Mutating a minibinder against a DUF3284 protein

A lone tryptophan sits on a strand of the target, a DUF3284 domain-containing protein from Streptococcaceae. It belongs to a site built from helices, strands and loops, rich in phenylalanines, lysines and arginines. The binder is a 69-residue miniprotein. Every structure and every change in binding described here comes from computation, not from measurement.

Target sequence: MRIDKIVDAPREFIFEKIIDSCLFDIEKNTGKRPKVRSLNGYEYSKSFGKNQRGSIKITELTEPSIYAFTTKTNRNTFSTRWELHKIDDRSTQVVIEEHQTSNGFIQMINDKAVGFFLGRFKKRQMVAVLDNVNRAYNGGRAR

Starting binder: DEYNILSAEEVLEMLSPDIRYQFEEKYPKKSPGPYPDAIIDIKNAETGEVVATLEYEFYTGLFVLLSKN

Predicted structure:
Amino acid sequence: MRIDKIVDAPREFIFEKIIDSCLFDIEKNTGKRPKVRSLNGYEYSKSFGKNQRGSIKITELTEPSIYAFTTKTNRNTFSTRWELHKIDDRSTQVVIEEHQTSNGFIQMINDKAVGFFLGRFKKRQMVAVLDNVNRAYNGGRAR
Amino acid sequence: DEYNILSAEEVLEMLSPDIRYQFEEKYPKKSPGPYPDAIIDIKNAETGEVVATLEYEFYTGLFVLLSKN
Repeated sequence: MRIDKIVDAPREFIFEKIIDSCLFDIEKNTGKRPKVRSLNGYEYSKSFGKNQRGSIKITELTEPSIYAFTTKTNRNTFSTRWELHKIDDRSTQVVIEEHQTSNGFIQMINDKAVGFFLGRFKKRQMVAVLDNVNRAYNGGRAR
Repeated sequence: DEYNILSAEEVLEMLSPDIRYQFEEKYPKKSPGPYPDAIIDIKNAETGEVVATLEYEFYTGLFVLLSKN
């Protein structure tokens, strides 16, 4: 999956929201709130509910431009990478890529209605996140 | 150990290629966390019966298999 979208917010604001979400997830799953400077390489066990757990590792954190992590399950490793590219002081190009690396498949669910639906569903969810970030920046500011 | 955390590819692999499926998205109210949890029912399009129920895990982009018939 790949998202490439312009967000009407400075990349520093978007990156702050990424960091807030990352710290929230770590605290929810571990009870710990590490320092931001310790997040690069940070690894934790994540509950998916019903005694299902995976391993999250933050593989790259380059403020304010790059956030990447892997999710390891019993069968697969799944990677996610966010890149924030400054357009100007008020707008950012956000690129998000996801890859499954366990058997070399990338974006190869083109011939089945199930794969098409799940791919579109995931893209819609990620676009909704970016819209929420945009709304938080613009809707929360006094005019 | 039952395997319940699935990528989109793994969801596809658990389904029969000979069956036509429908999808129903649900967004339960009062979901904990910053975004609504999405629930997906996978239905046999011929019978309307739910064959699997998934929860979308937003932070990872993976699906949690909640039930399978």

Each trial mutates the current lead, the best binder so far, and its mutations carry forward only if predicted binding improves.

Trial 1 is Y35F/I40L. The binder's loop residue Y35 rests on target V129, and its strand residue I40 on target F121. The variant shows poorer predicted binding. It has no reliable pose, and the effects of the two mutations cannot be separated here.

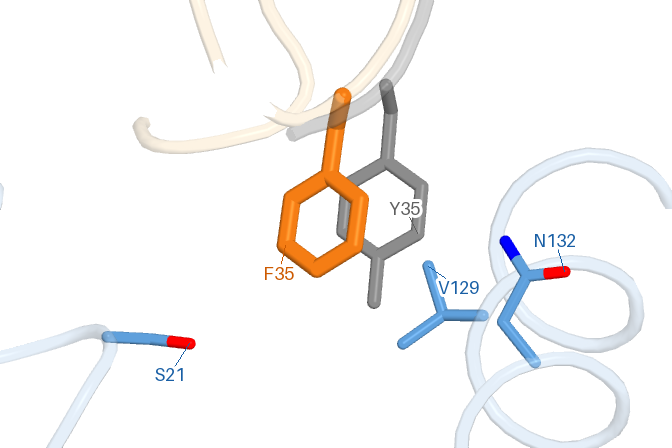
Y35F is overlaid on the earlier pose, with the old side chain gray, the new one orange and target S21, V129 and N132 blue. Each close-up shows one of several predicted models, with close polar atoms joined by dashes; the text goes by what most predictions agree on, which may be fewer bonds.

Trial 2 is E13D/L66F. E13, in the binder's helix, has no steady partner, and L66 only grazes target K50. For this variant, the predicted strength of binding persists. The pose shifts and D13 forms a salt bridge with target R75, while F66 makes no lasting contact. Packing lost by binder Y3 and I5 may offset the bridge.

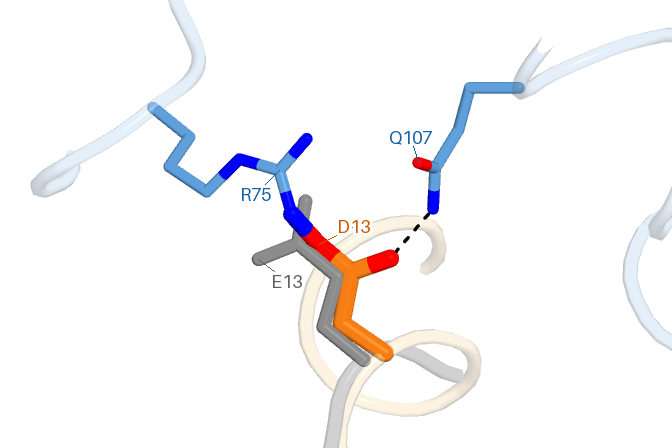
E13D is shown in the new pose with target R75 and Q107.

Trial 3, Y3L/A38M, changes two loop residues that touch target R75 and F121, respectively. The modelled interaction loses strength against the current lead. The binder's placement becomes uncertain; methionine may be too long for the space alanine occupies, though either mutation could be responsible.

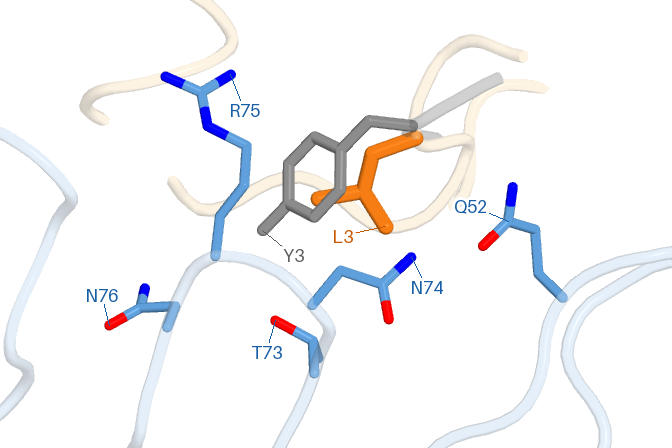
Y3L is shown with target T73, N74, R75 and N76.

Trial 4 is F23Y/Y35L. Binder F23 reaches from a strand to target V114 and F117, while Y35 meets target V129. The variant shows poorer computed binding, without a dependable pose. A hydroxyl in a greasy patch or the loss of a ring could each be costly.

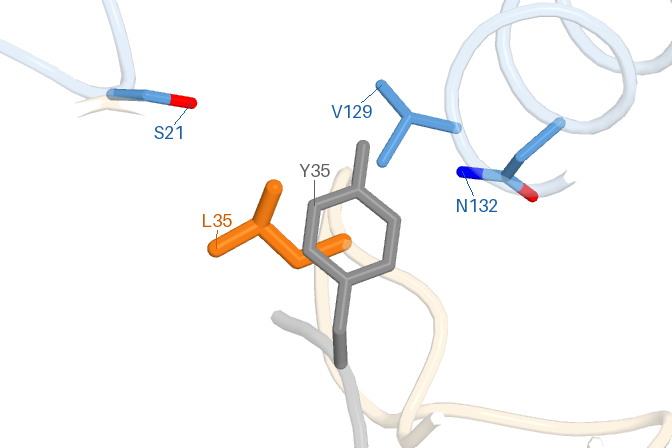
Y35L is shown with target S21, V129 and N132.

Trial 5 is N4Y/Y56T, both on strands. N4 touches target Q52, and Y56 lies across target F121, K122 and Q125. The predicted strength of binding shrinks sharply, and no convincing pose emerges. Threonine probably cannot cover that helix as a ring does, but N4Y may share the blame.

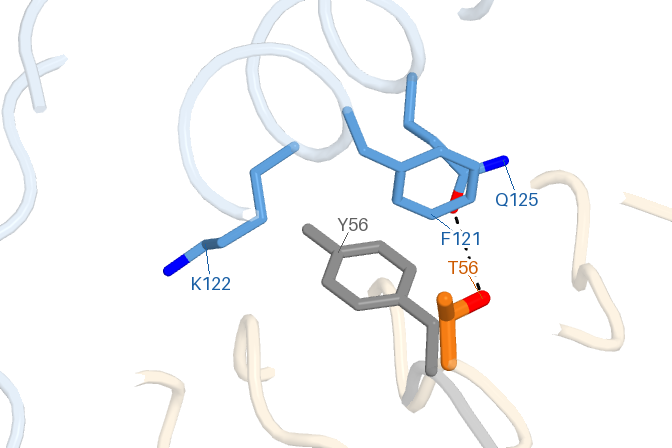
Y56T is shown with target F121, K122 and Q125.

Trial 6 is Y35F alone, removing the hydroxyl from the ring beside target V129. The predicted interaction loses strength against the current lead. The pose is again uncertain, so this mutation could account for trial 1. The hydroxyl seems to matter, although the starting contacts do not show why.

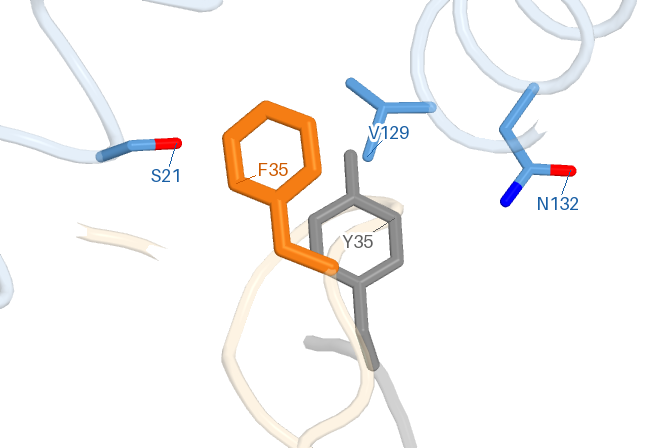
Y35F is shown with target S21, V129 and N132.

Trial 7 is I40L alone, moving a branch in the side chain that meets target F121. The variant shows essentially unchanged predicted binding. L40 touches target F117 as well as F121, suggesting that either shape suits this nonpolar surface. The starting design remains the current lead.

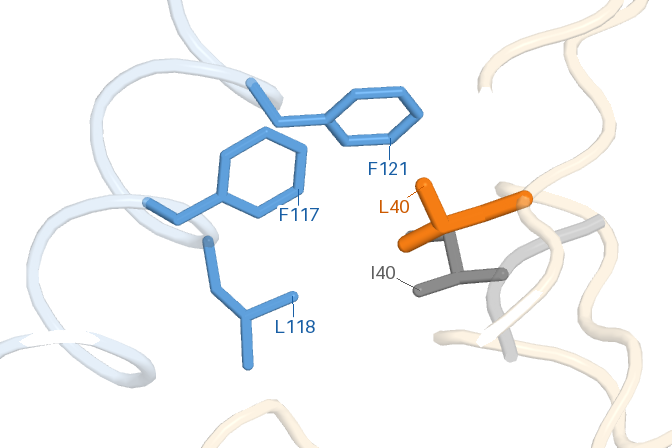
I40L is shown with target F117, L118 and F121.

Trial 8 is T60W/L62S. The binder's loop residue T60 nestles against target K46, F48 and T71, and nearby L62 against target F78. The computed strength of binding shrinks, leaving no trustworthy pose. Tryptophan may crowd the target's strands, while serine gives up a hydrophobic surface.

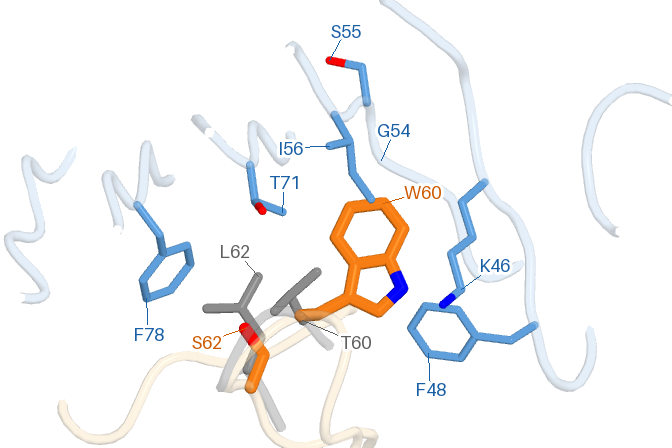
T60W and L62S are shown with target K46, F48, T71 and F78.

Trial 9 is Y3L/Y59F, replacing loop tyrosines that lean on target R75 and D25, respectively. The modelled interaction keeps about the strength of the current lead. L3 has no steady partner, while F59 touches target S21, C22 and D25. This casts suspicion on A38M in trial 3, unless Y59F is compensating for Y3L here.

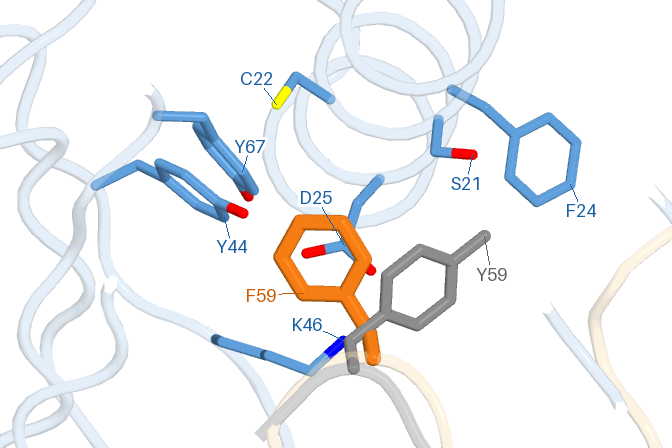
Y59F is shown with target S21, C22 and D25.

Trial 10 is T60Y, at the threonine beside target K46, F48 and T71. The variant shows poorer predicted binding and cannot be placed with confidence. Together with trial 8, this suggests that the position has too little room for an aromatic ring.

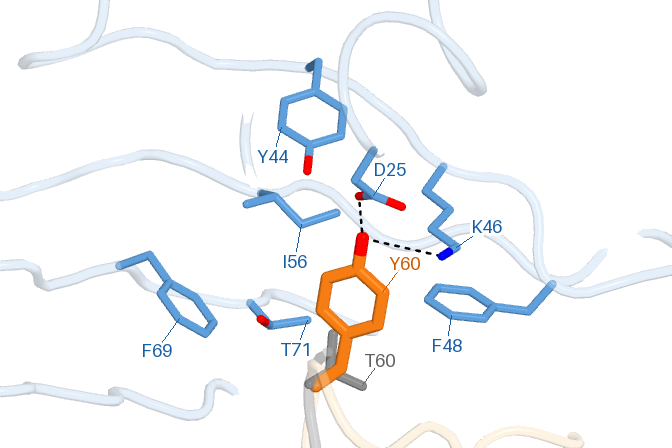
T60Y is shown with target K46, F48, I56 and T71.

Trial 11 is L12H, at a helix residue touching target K112 and V114. The expected strength of binding persists. H12 keeps target V114 and meets I109 and N110 instead of K112, apparently an even trade.

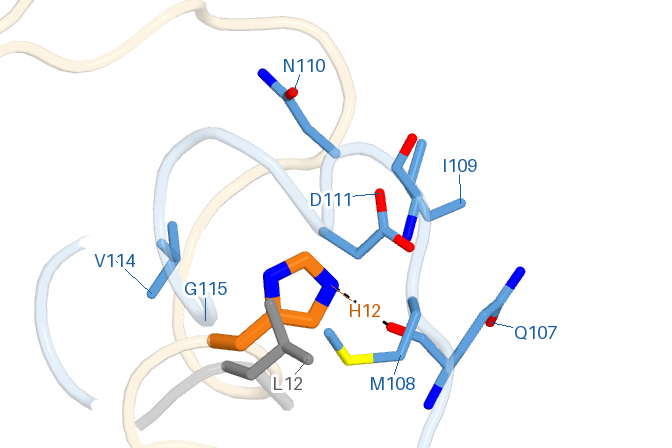
L12H is shown with target I109, N110 and V114.

Trial 12 is P34R/D37Q, within one binder loop. P34 brushes target F24, and D37 has no consistent contact. The predicted interaction gains strength over the current lead, and both mutations carry forward. R34 lies against target F24, despite the like charge of target K28 nearby, and Q37 makes a backbone hydrogen bond with target N132. The pose also shifts, pairing binder E13 with target R75. The gain may come from this resettling as much as from either side chain.

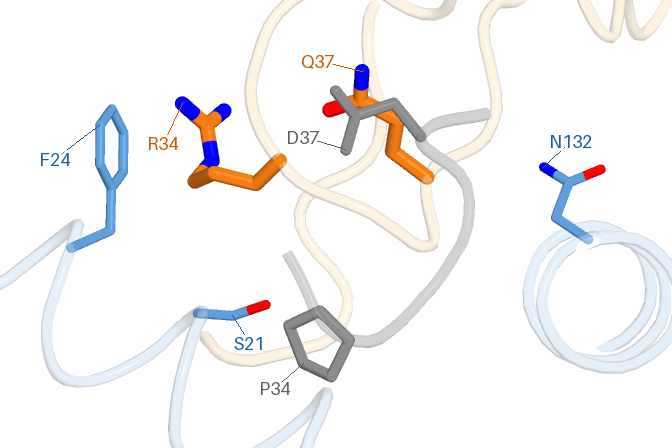
P34R and D37Q are shown in the new pose with target S21, F24 and N132.

Trial 13 is S7Q/F58L, both in loops. In the current lead, S7 hydrogen-bonds to target N76, and F58 sits among target I18, S21, V129 and the tryptophan, W82. The variant shows poorer predicted binding. Q7 leaves target N76 for F48 and T73, while L58 keeps target W82 and V129 but trades I18 and S21 for M126. Either the lost hydrogen bond or a less well filled pocket could explain the decline.

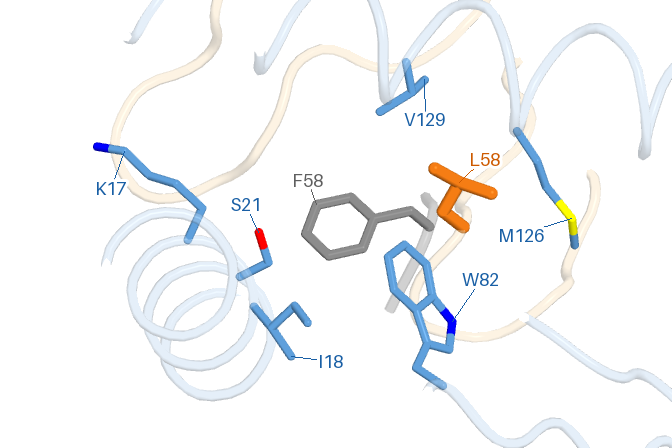
F58L is shown with target I18, S21, W82, M126 and V129.

Trial 14 is Y56I, at the ring now covering target Q125, M126 and V129. The computed strength of binding shrinks, and the pose becomes unreliable. Hydrophobicity alone seems insufficient: isoleucine, like threonine, branches near the backbone and lacks a ring's reach.

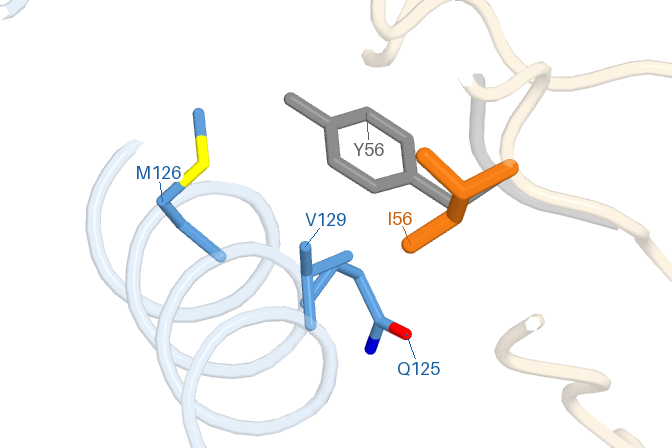
Y56I is overlaid on the earlier pose with target Q125, M126 and V129.

Trial 15 is F23Y/L54R, both on strands. F23 now rests on target F121, while L54 has no steady contact with the target. The predicted interaction loses much strength against the current lead, and no credible pose remains. F23Y has appeared in two losing pairs but never alone, and arginine might instead disturb the binder's own sheet.

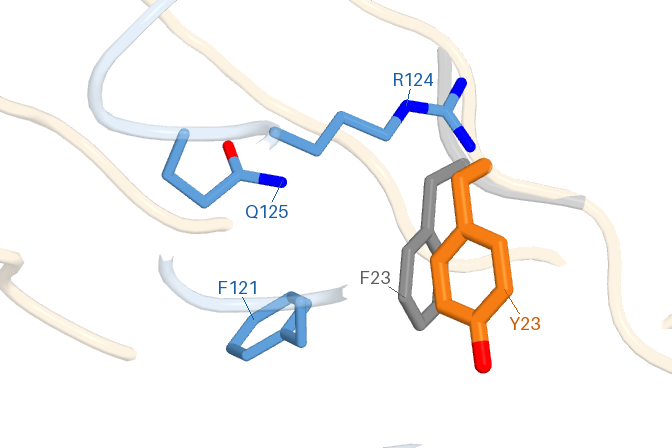
F23Y is overlaid on the earlier pose with target F121, R124 and Q125.

Trial 16 is I5Y/I40L. I5, on the binder's first strand, touches target F48, and I40 now touches target Q125. The variant shows better predicted binding and becomes the current lead. Y5 spans target K46 and F48, L40 meets target F121, and a shift in pose brings binder L15 and F23 onto target V114. A tyrosine ring suits both a lysine's carbon chain and an aromatic neighbor. That makes I5Y a plausible driver, although the neutral result for I40L came in a different design.

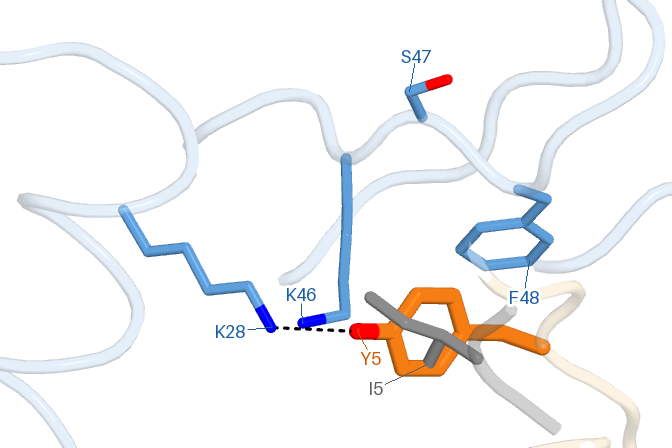
I5Y is shown with target K46, S47 and F48.

Trial 17 is G61I, at a strand glycine that lightly brushes target F69, F78 and E98. The predicted strength of binding shrinks greatly, with no well-defined pose. There is probably no room for so large a side chain, or the backbone may need a conformation that glycine adopts more easily.

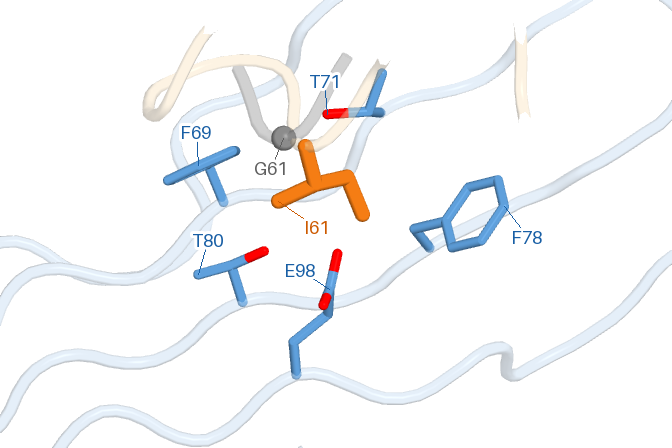
G61I is shown with target F69, F78 and E98.

Trial 18 is N4E, at a strand residue that now only skims target F48, G49 and K50. The modelled interaction gains strength over the current lead, and the mutation is kept. E4 lies along target K50 and forms a salt bridge with it, while the backbone of binder Y5 hydrogen-bonds to that of target F48. The charge pair likely helps hold the two strands together.

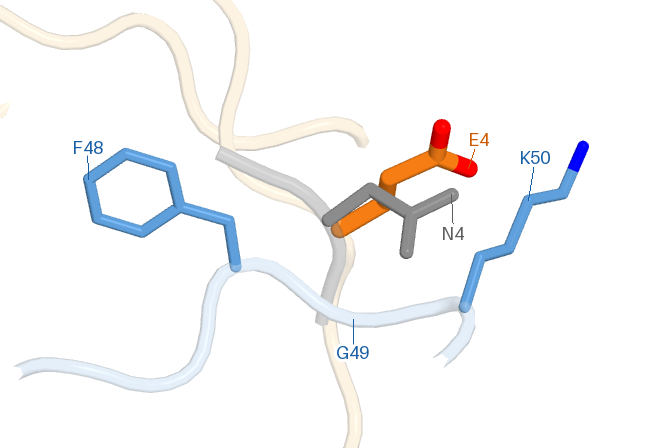
N4E is shown with target F48, G49 and K50.

Trial 19 is L12I/Y56F. L12 now touches target D111 and V114, and Y56 covers target K122, Q125 and M126. The variant shows better predicted binding, and both mutations are kept. I12 meets target V114 and L118, and F56 retains the tyrosine's partners. More hydrophobic surroundings for residue 12 or the removal of an unneeded hydroxyl could be responsible; neither is tested alone.

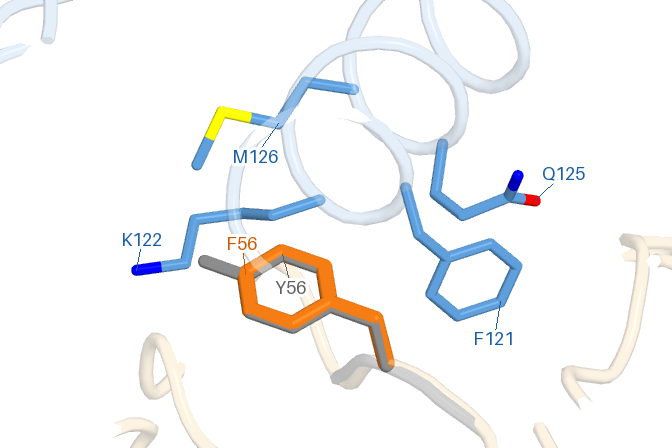
Y56F is shown with target F121, K122, Q125 and M126.

The best design overall is N4E/I5Y/L12I/P34R/D37Q/I40L/Y56F. It is predicted to bind far better than the start, with a confidently modelled interface.

Final binder: DEYEYLSAEEVIEMLSPDIRYQFEEKYPKKSPGRYPQAILDIKNAETGEVVATLEFEFYTGLFVLLSKN

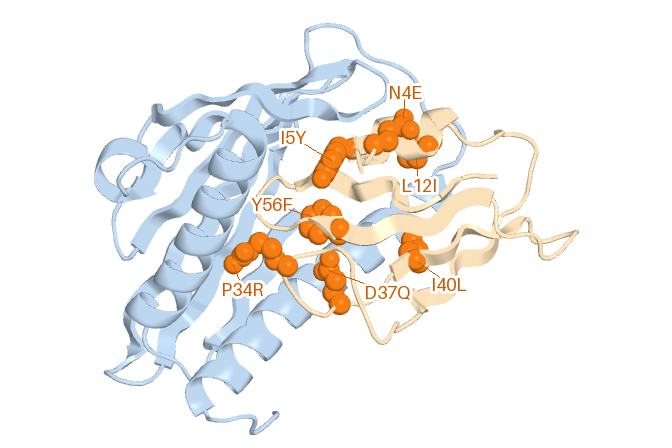
The final complex is shown with the target pale blue, the binder pale orange and the mutated side chains as orange spheres.

The predictions favor a binder that covers the target helix from V114 to M126 with nonpolar side chains: aliphatic at binder positions 12 and 40, and aromatic at 56, alongside F23 and F63. Binder F58 reaches target W82. Along the target's K46 to K50 stretch, they favor an acid at binder position 4 and probably a ring at 5. Near target S21 and F24, the preferred loop carries R34 with Q37 and keeps Y35, which ends up hydrogen-bonded to target S21.

The predictions disfavor bulk at binder positions 60 and 61, replacing the ring at 56 with a short branched side chain, and removing the hydroxyl at 35. They also suggest judging each new contact by what it costs elsewhere, since even a salt bridge can leave computed binding unchanged.